# Designing a minibinder for MYB transcription factor 28

The target is MYB transcription factor 28 from rosids.

Target sequence: MSRKPCCVGEGLKKGAWTTEEDKKLISYIHEHGEGGWRDIPQKAGLKRCGKSCRLRWTNYLKPEIKRGEFSSEEEQIIIMLHASRGNKWSVIARHLPRRTDNEIKNYWNTHLKKRLIEQGTDPVTHKPLASNTNPSYCT

Starting binder: EEEEEERRRRRRELWQRMIRFLQKYRDGSDEEKRYVFAIAMKILKGLIKKLKESSRSPIIRRWREMEKERDIDEKFDILTILAAIILQAIEEQ

All structures and outcomes here are computed rather than measured, with each effect judged by scoring a predicted interface.

## Q16->A, F76->N and A84->Y

What happens when binder A84 on helix 4 becomes tyrosine and two peripheral residues shrink? The result is a predicted loss. Y84 reaches target E73 but gives up target I77, the binder shifts, and helix 1 loses contacts with target Q76, M80 and A83. The ring may be too bulky, though its effect is not isolated.

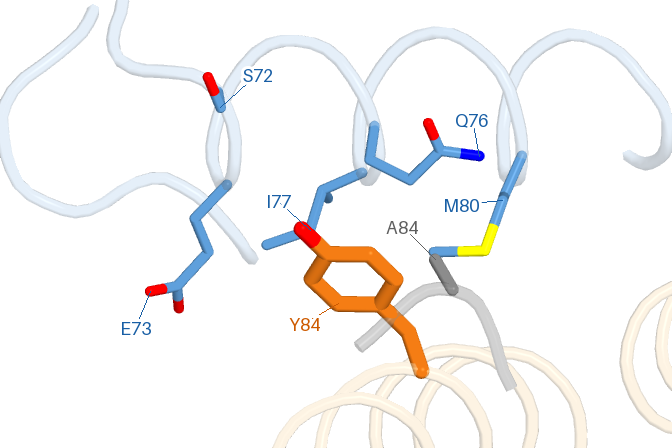
A84->Y beside target E73, Q76, I77 and M80, with the old side chain gray, the new one orange and target residues blue. In every panel, a dashed line is a polar contact in that particular model; the description keeps to bonds found in a majority of the models.

## R62->N, F76->M and T80->N

How does asparagine fare at binder position 80, alongside two mutations at the interface's edge? The variant is computed to be highly unfavorable. Binder T80 rests against target M80 and L81 in the current lead, and a more polar amide may suit these greasy neighbors poorly. The variant cannot be placed reliably, so its contacts are unknown.

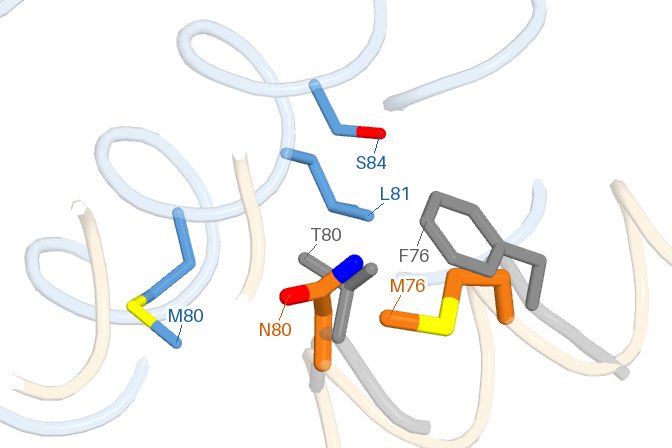
T80->N and F76->M near target M80, L81 and S84.

## I19->W and A84->Q

What if a side chain grows on each of helices 1 and 4? A much weaker binder is expected, with no dependable docking. Before mutation, binder I19 meets target A83, and binder A84 meets target Q76, I77 and M80. Crowding at either site is plausible.

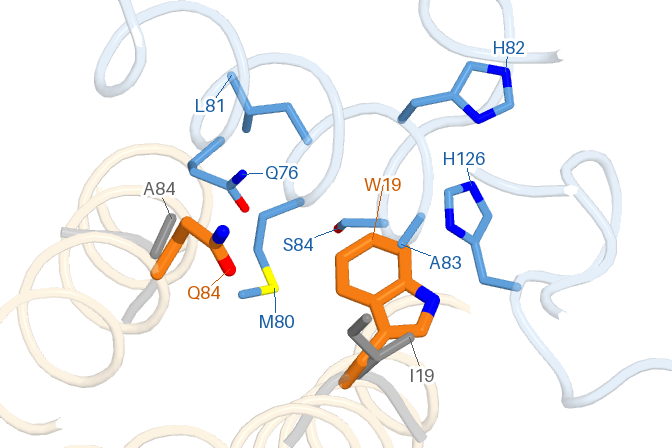
I19->W and A84->Q overlaid on the earlier pose, near target Q76, M80 and A83.

## D77->K, I81->Y and I85->F

How does helix 4 respond to a charge reversal and two aromatic rings? The predicted loss is large, and the binding arrangement becomes uncertain. Lysine removes the acid that pairs with target R85. The rings may also crowd target I77, L81, H95 and E73, where the two isoleucines sit.

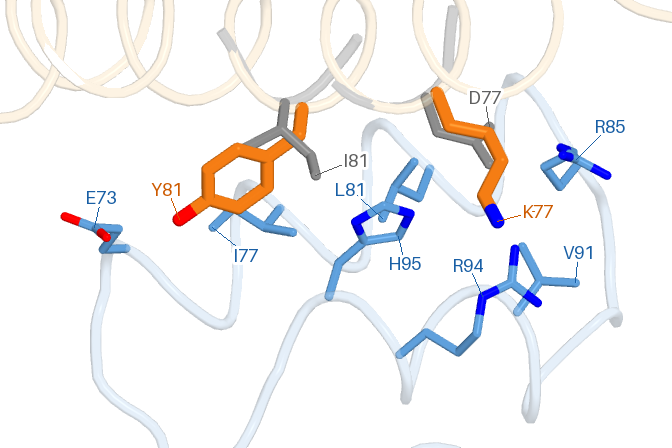
I81->Y and D77->K overlaid on the earlier pose, near target I77, L81, R85 and H95.

## I19->W, R26->N and A83->I

What does tryptophan at binder position 19 do with different companions? This variant is far inferior by the score and has no trustworthy placement. It alters helix 1 residues that lie against target A83 and S84, and enlarges one that grazes target M80. Both W19 variants fare badly, but neither tests tryptophan alone.

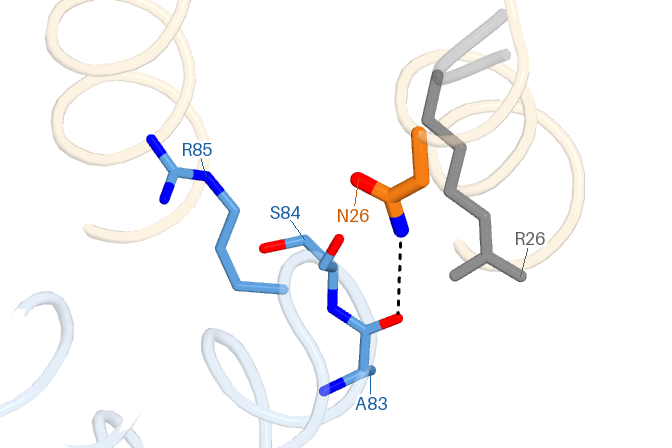
R26->N beside target A83, S84 and R85.

## T80->H and I81->M

What follows from replacing two adjacent branched residues on helix 4? The pair is computed to be very unfavorable. The original side chains cover target I77, M80, L81 and H95. Longer replacements may fit this patch poorly, although the modelled complex is too uncertain to show how.

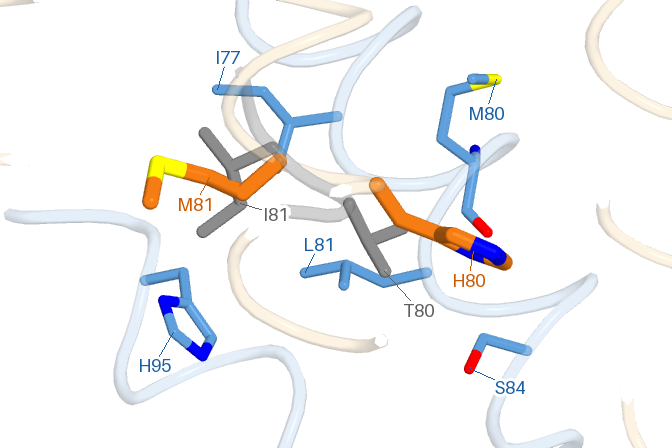
T80->H and I81->M near target I77, M80, L81 and H95.

## Q23->F, T80->Y and I81->F

How do three aromatic residues fare across the binder's face? They bring a large predicted loss and leave its position unresolved. Binder Q23 on helix 1 hydrogen-bonds to the backbone of target A83 and T125, which a phenylalanine side chain cannot do. The other rings may overfill the space around target L81.

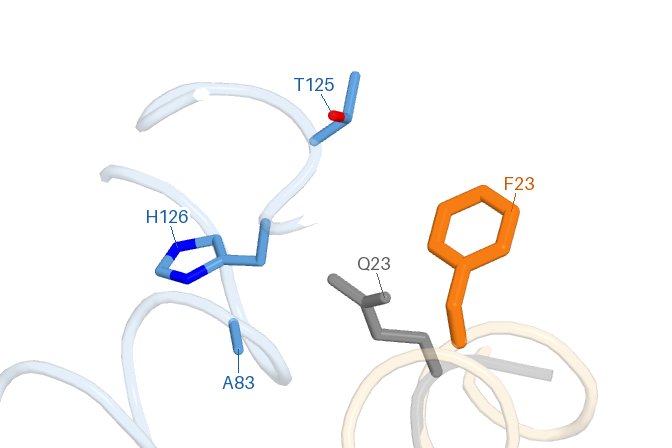
Q23->F overlaid on the earlier pose, near target A83, T125 and H126.

## E74->K and D77->G

What if two acids on helix 4 become lysine and glycine? The variant is expected to be a far weaker binder, and no reliable complex emerges. The mutations remove the salt-bridge partners of target R94 and R85, respectively. Glycine may also loosen the helix.

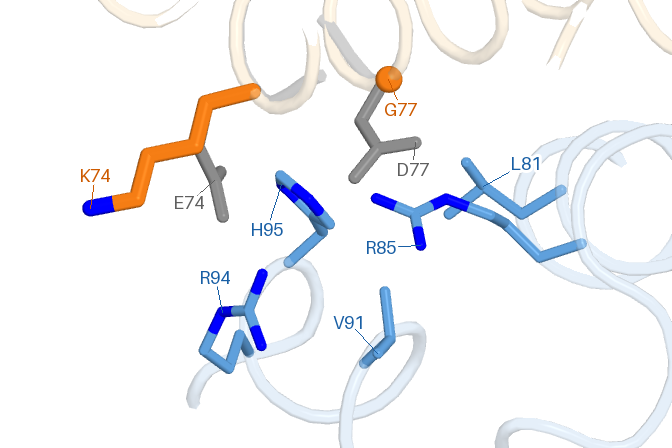
D77->G and E74->K overlaid on the earlier pose, near target R85, R94 and H95.

## R20->Y and I81->V

What comes of a tyrosine on helix 1 and a valine on helix 4? The predicted gain is large, and this variant becomes the current lead. Binder V81 keeps isoleucine's contacts with target I77, L81 and H95. Binder I85 now meets target I77, while binder D77 loses touch with target L81.

Binder position 20 makes no lasting target contact before or after. The smaller valine may let helix 4 settle more comfortably, but the contacts do not establish which mutation matters.

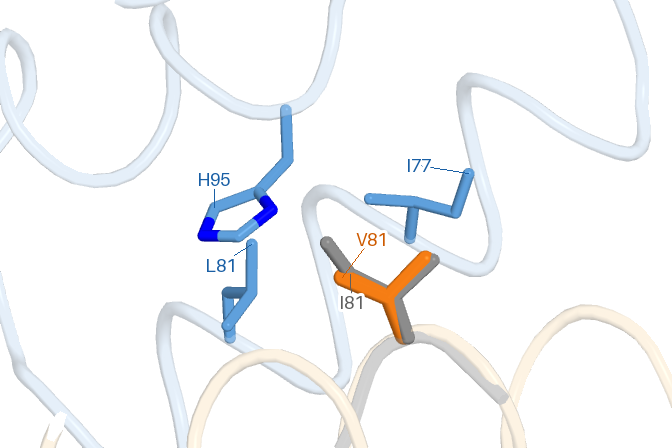
I81->V beside target I77, L81 and H95.

## E74->R, A83->G and A84->V

What if helix 4 has one charge reversed, one alanine trimmed and another enlarged? The combination is computed to be favorable, and all three mutations join the current lead. Binder V84 offers more nonpolar surface to the same target residues, Q76, I77 and M80, while binder G83 relinquishes target M80. Helix 1 gains contacts with target M80, S84 and H126, though some packing elsewhere is lost.

Binder R74 replaces a salt bridge to target R94 with a nearby like charge. Better packing may outweigh that repulsion.

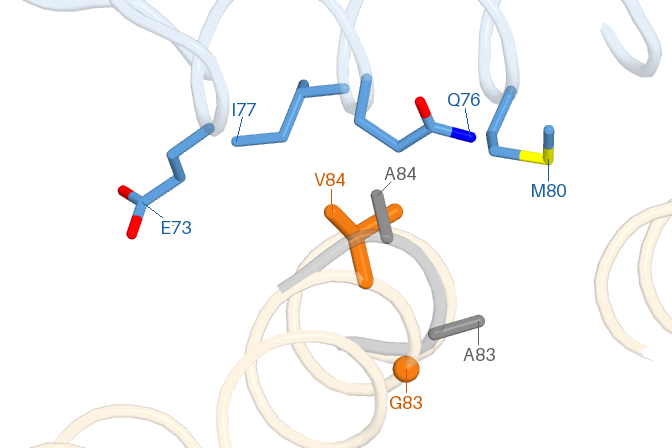
A84->V and A83->G near target Q76, I77 and M80.

## L22->R and D77->E

How do an arginine on helix 1 and a longer acid on helix 4 compare with the current lead? By the score, they are far inferior. Binder E77 keeps the bridge to target R85, adding another to target R94 and a hydrogen bond to target H95. Binder R22, however, puts a charge where leucine covered target M80, and binder I19 loses target H126. Burying that charge may cost more than the added bonds return.

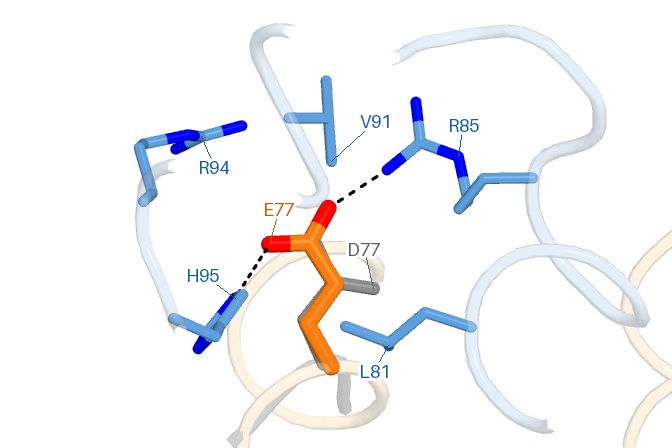
D77->E among target R85, V91, R94 and H95.

## V84->A and E92->N

What happens when binder position 84 returns to alanine and a residue near the chain's end changes? A large loss is predicted. Alanine still touches target Q76 and I77, but both it and binder I19 lose target M80. Binder position 92 stays off the interface, making the missing valine the likelier cause.

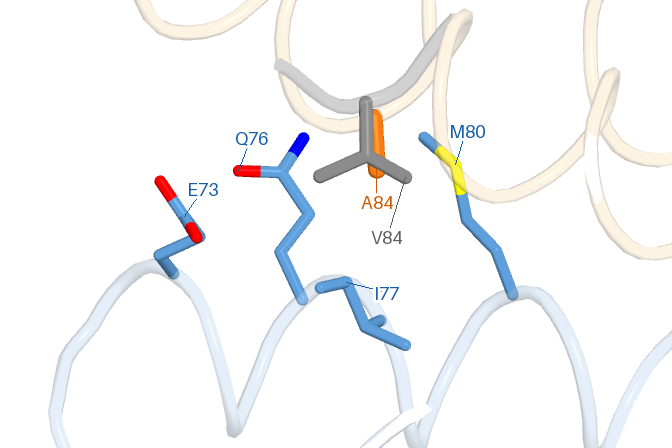
V84->A beside target Q76, I77 and M80.

## I78->T and V84->A

And if that reversion accompanies a threonine on helix 4? Much weaker binding is again expected. Here alanine retains valine's partners, and binder position 78 still only brushes target H95. Helix 1 loses a contact with target Q76 and a hydrogen bond to target A83, though other contacts form. The shared mutation points toward V84 being important, without isolating it.

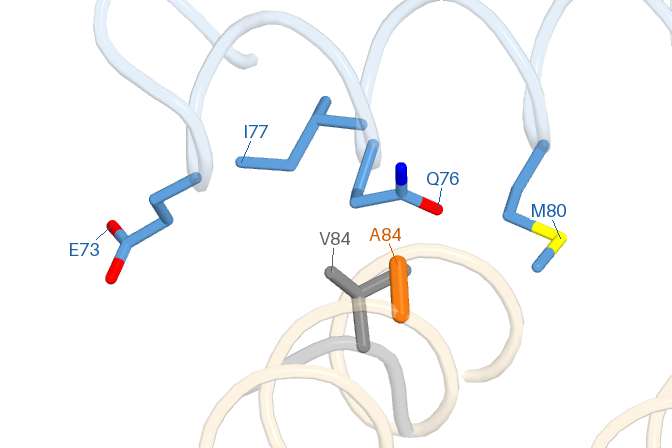
V84->A with target E73, Q76, I77 and M80.

## R74->Y, D77->P and I85->N

What do tyrosine, proline and asparagine do along helix 4? They are computed to be strongly unfavorable, leaving no credible docking. Proline removes the binder's salt bridge to target R85 and probably distorts the helix. The other mutations alter residues near target R94 and E73.

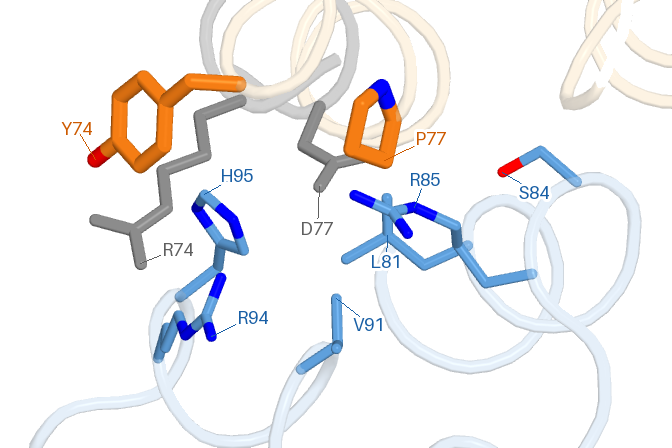
D77->P and R74->Y overlaid on the earlier pose, near target R85, R94 and H95.

## R26->Q and V84->F

How does phenylalanine serve at binder position 84, paired with glutamine on helix 1? The variant shows a steep predicted loss. F84 keeps target Q76 and M80 but misses target I77, as tyrosine did, suggesting that rings fit poorly here. Binder Q26 hydrogen-bonds to target S84 instead of the A83 backbone, and binder L22 loses target M80.

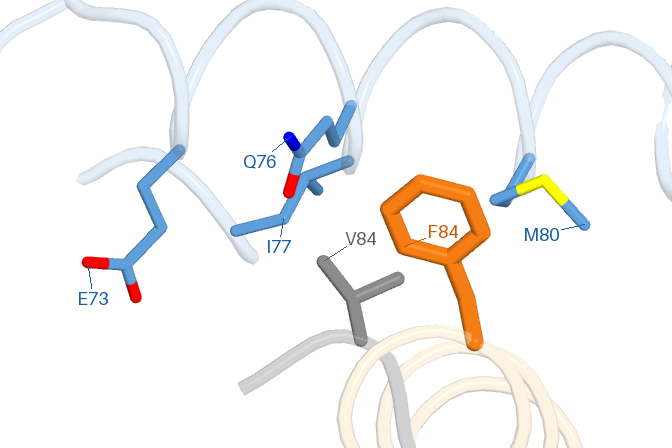
V84->F beside target Q76, I77 and M80.

## L22->M, R26->A and R74->Y

What if two binder arginines become neutral and a leucine becomes methionine? The result is inferior by the score. Binder Y74 lies against target R94, which also gains a salt bridge from binder E69. However, binder A26 lacks arginine's hydrogen bond to target A83, and binder M18 and I19 lose target M80 and H126, respectively. These helix 1 losses may outweigh the relief of repulsion.

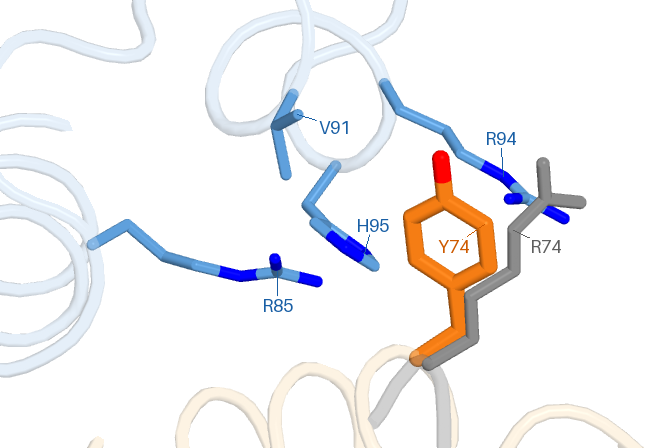
R74->Y near target R85, V91, R94 and H95.

## What this target wants from a binder

The best design carries R20->Y, E74->R, I81->V, A83->G and A84->V. It is confidently modelled and is expected to be a much stronger binder than the start.

Final binder: EEEEEERRRRRRELWQRMIYFLQKYRDGSDEEKRYVFAIAMKILKGLIKKLKESSRSPIIRRWREMEKERDIDRKFDILTVLGVIILQAIEEQ

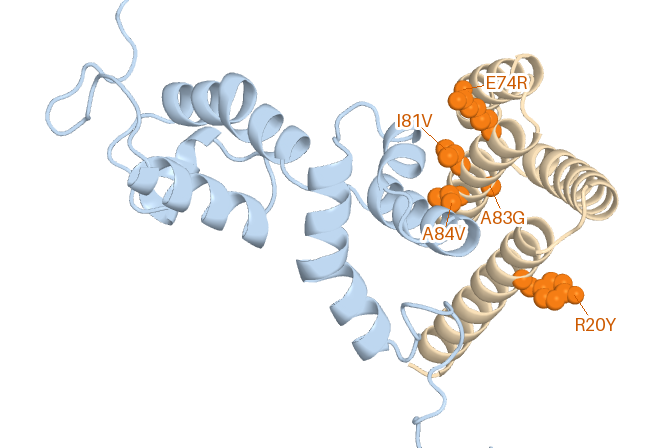
The final complex, with the target pale blue, the binder pale orange and the mutated side chains as orange spheres.

The predictions favor compact, branched side chains on binder helix 4, where T80, V81 and V84 cover the target's nonpolar I77, M80 and L81. Beside them, binder D77 supplies an acid for target R85, whereas a salt bridge to target R94 appears dispensable. On helix 1, the favored design surrounds target M80 with hydrophobic W15, M18, I19 and L22, while binder Q23 and R26 donate hydrogen bonds to the target backbone.

Because the mutations come in groups, lessons about single positions remain inferences. The predictions argue against rings at binder positions 80, 81 and 84, a return to alanine at 84, tryptophan at 19, arginine at 22, and replacing Q23, R26 or D77.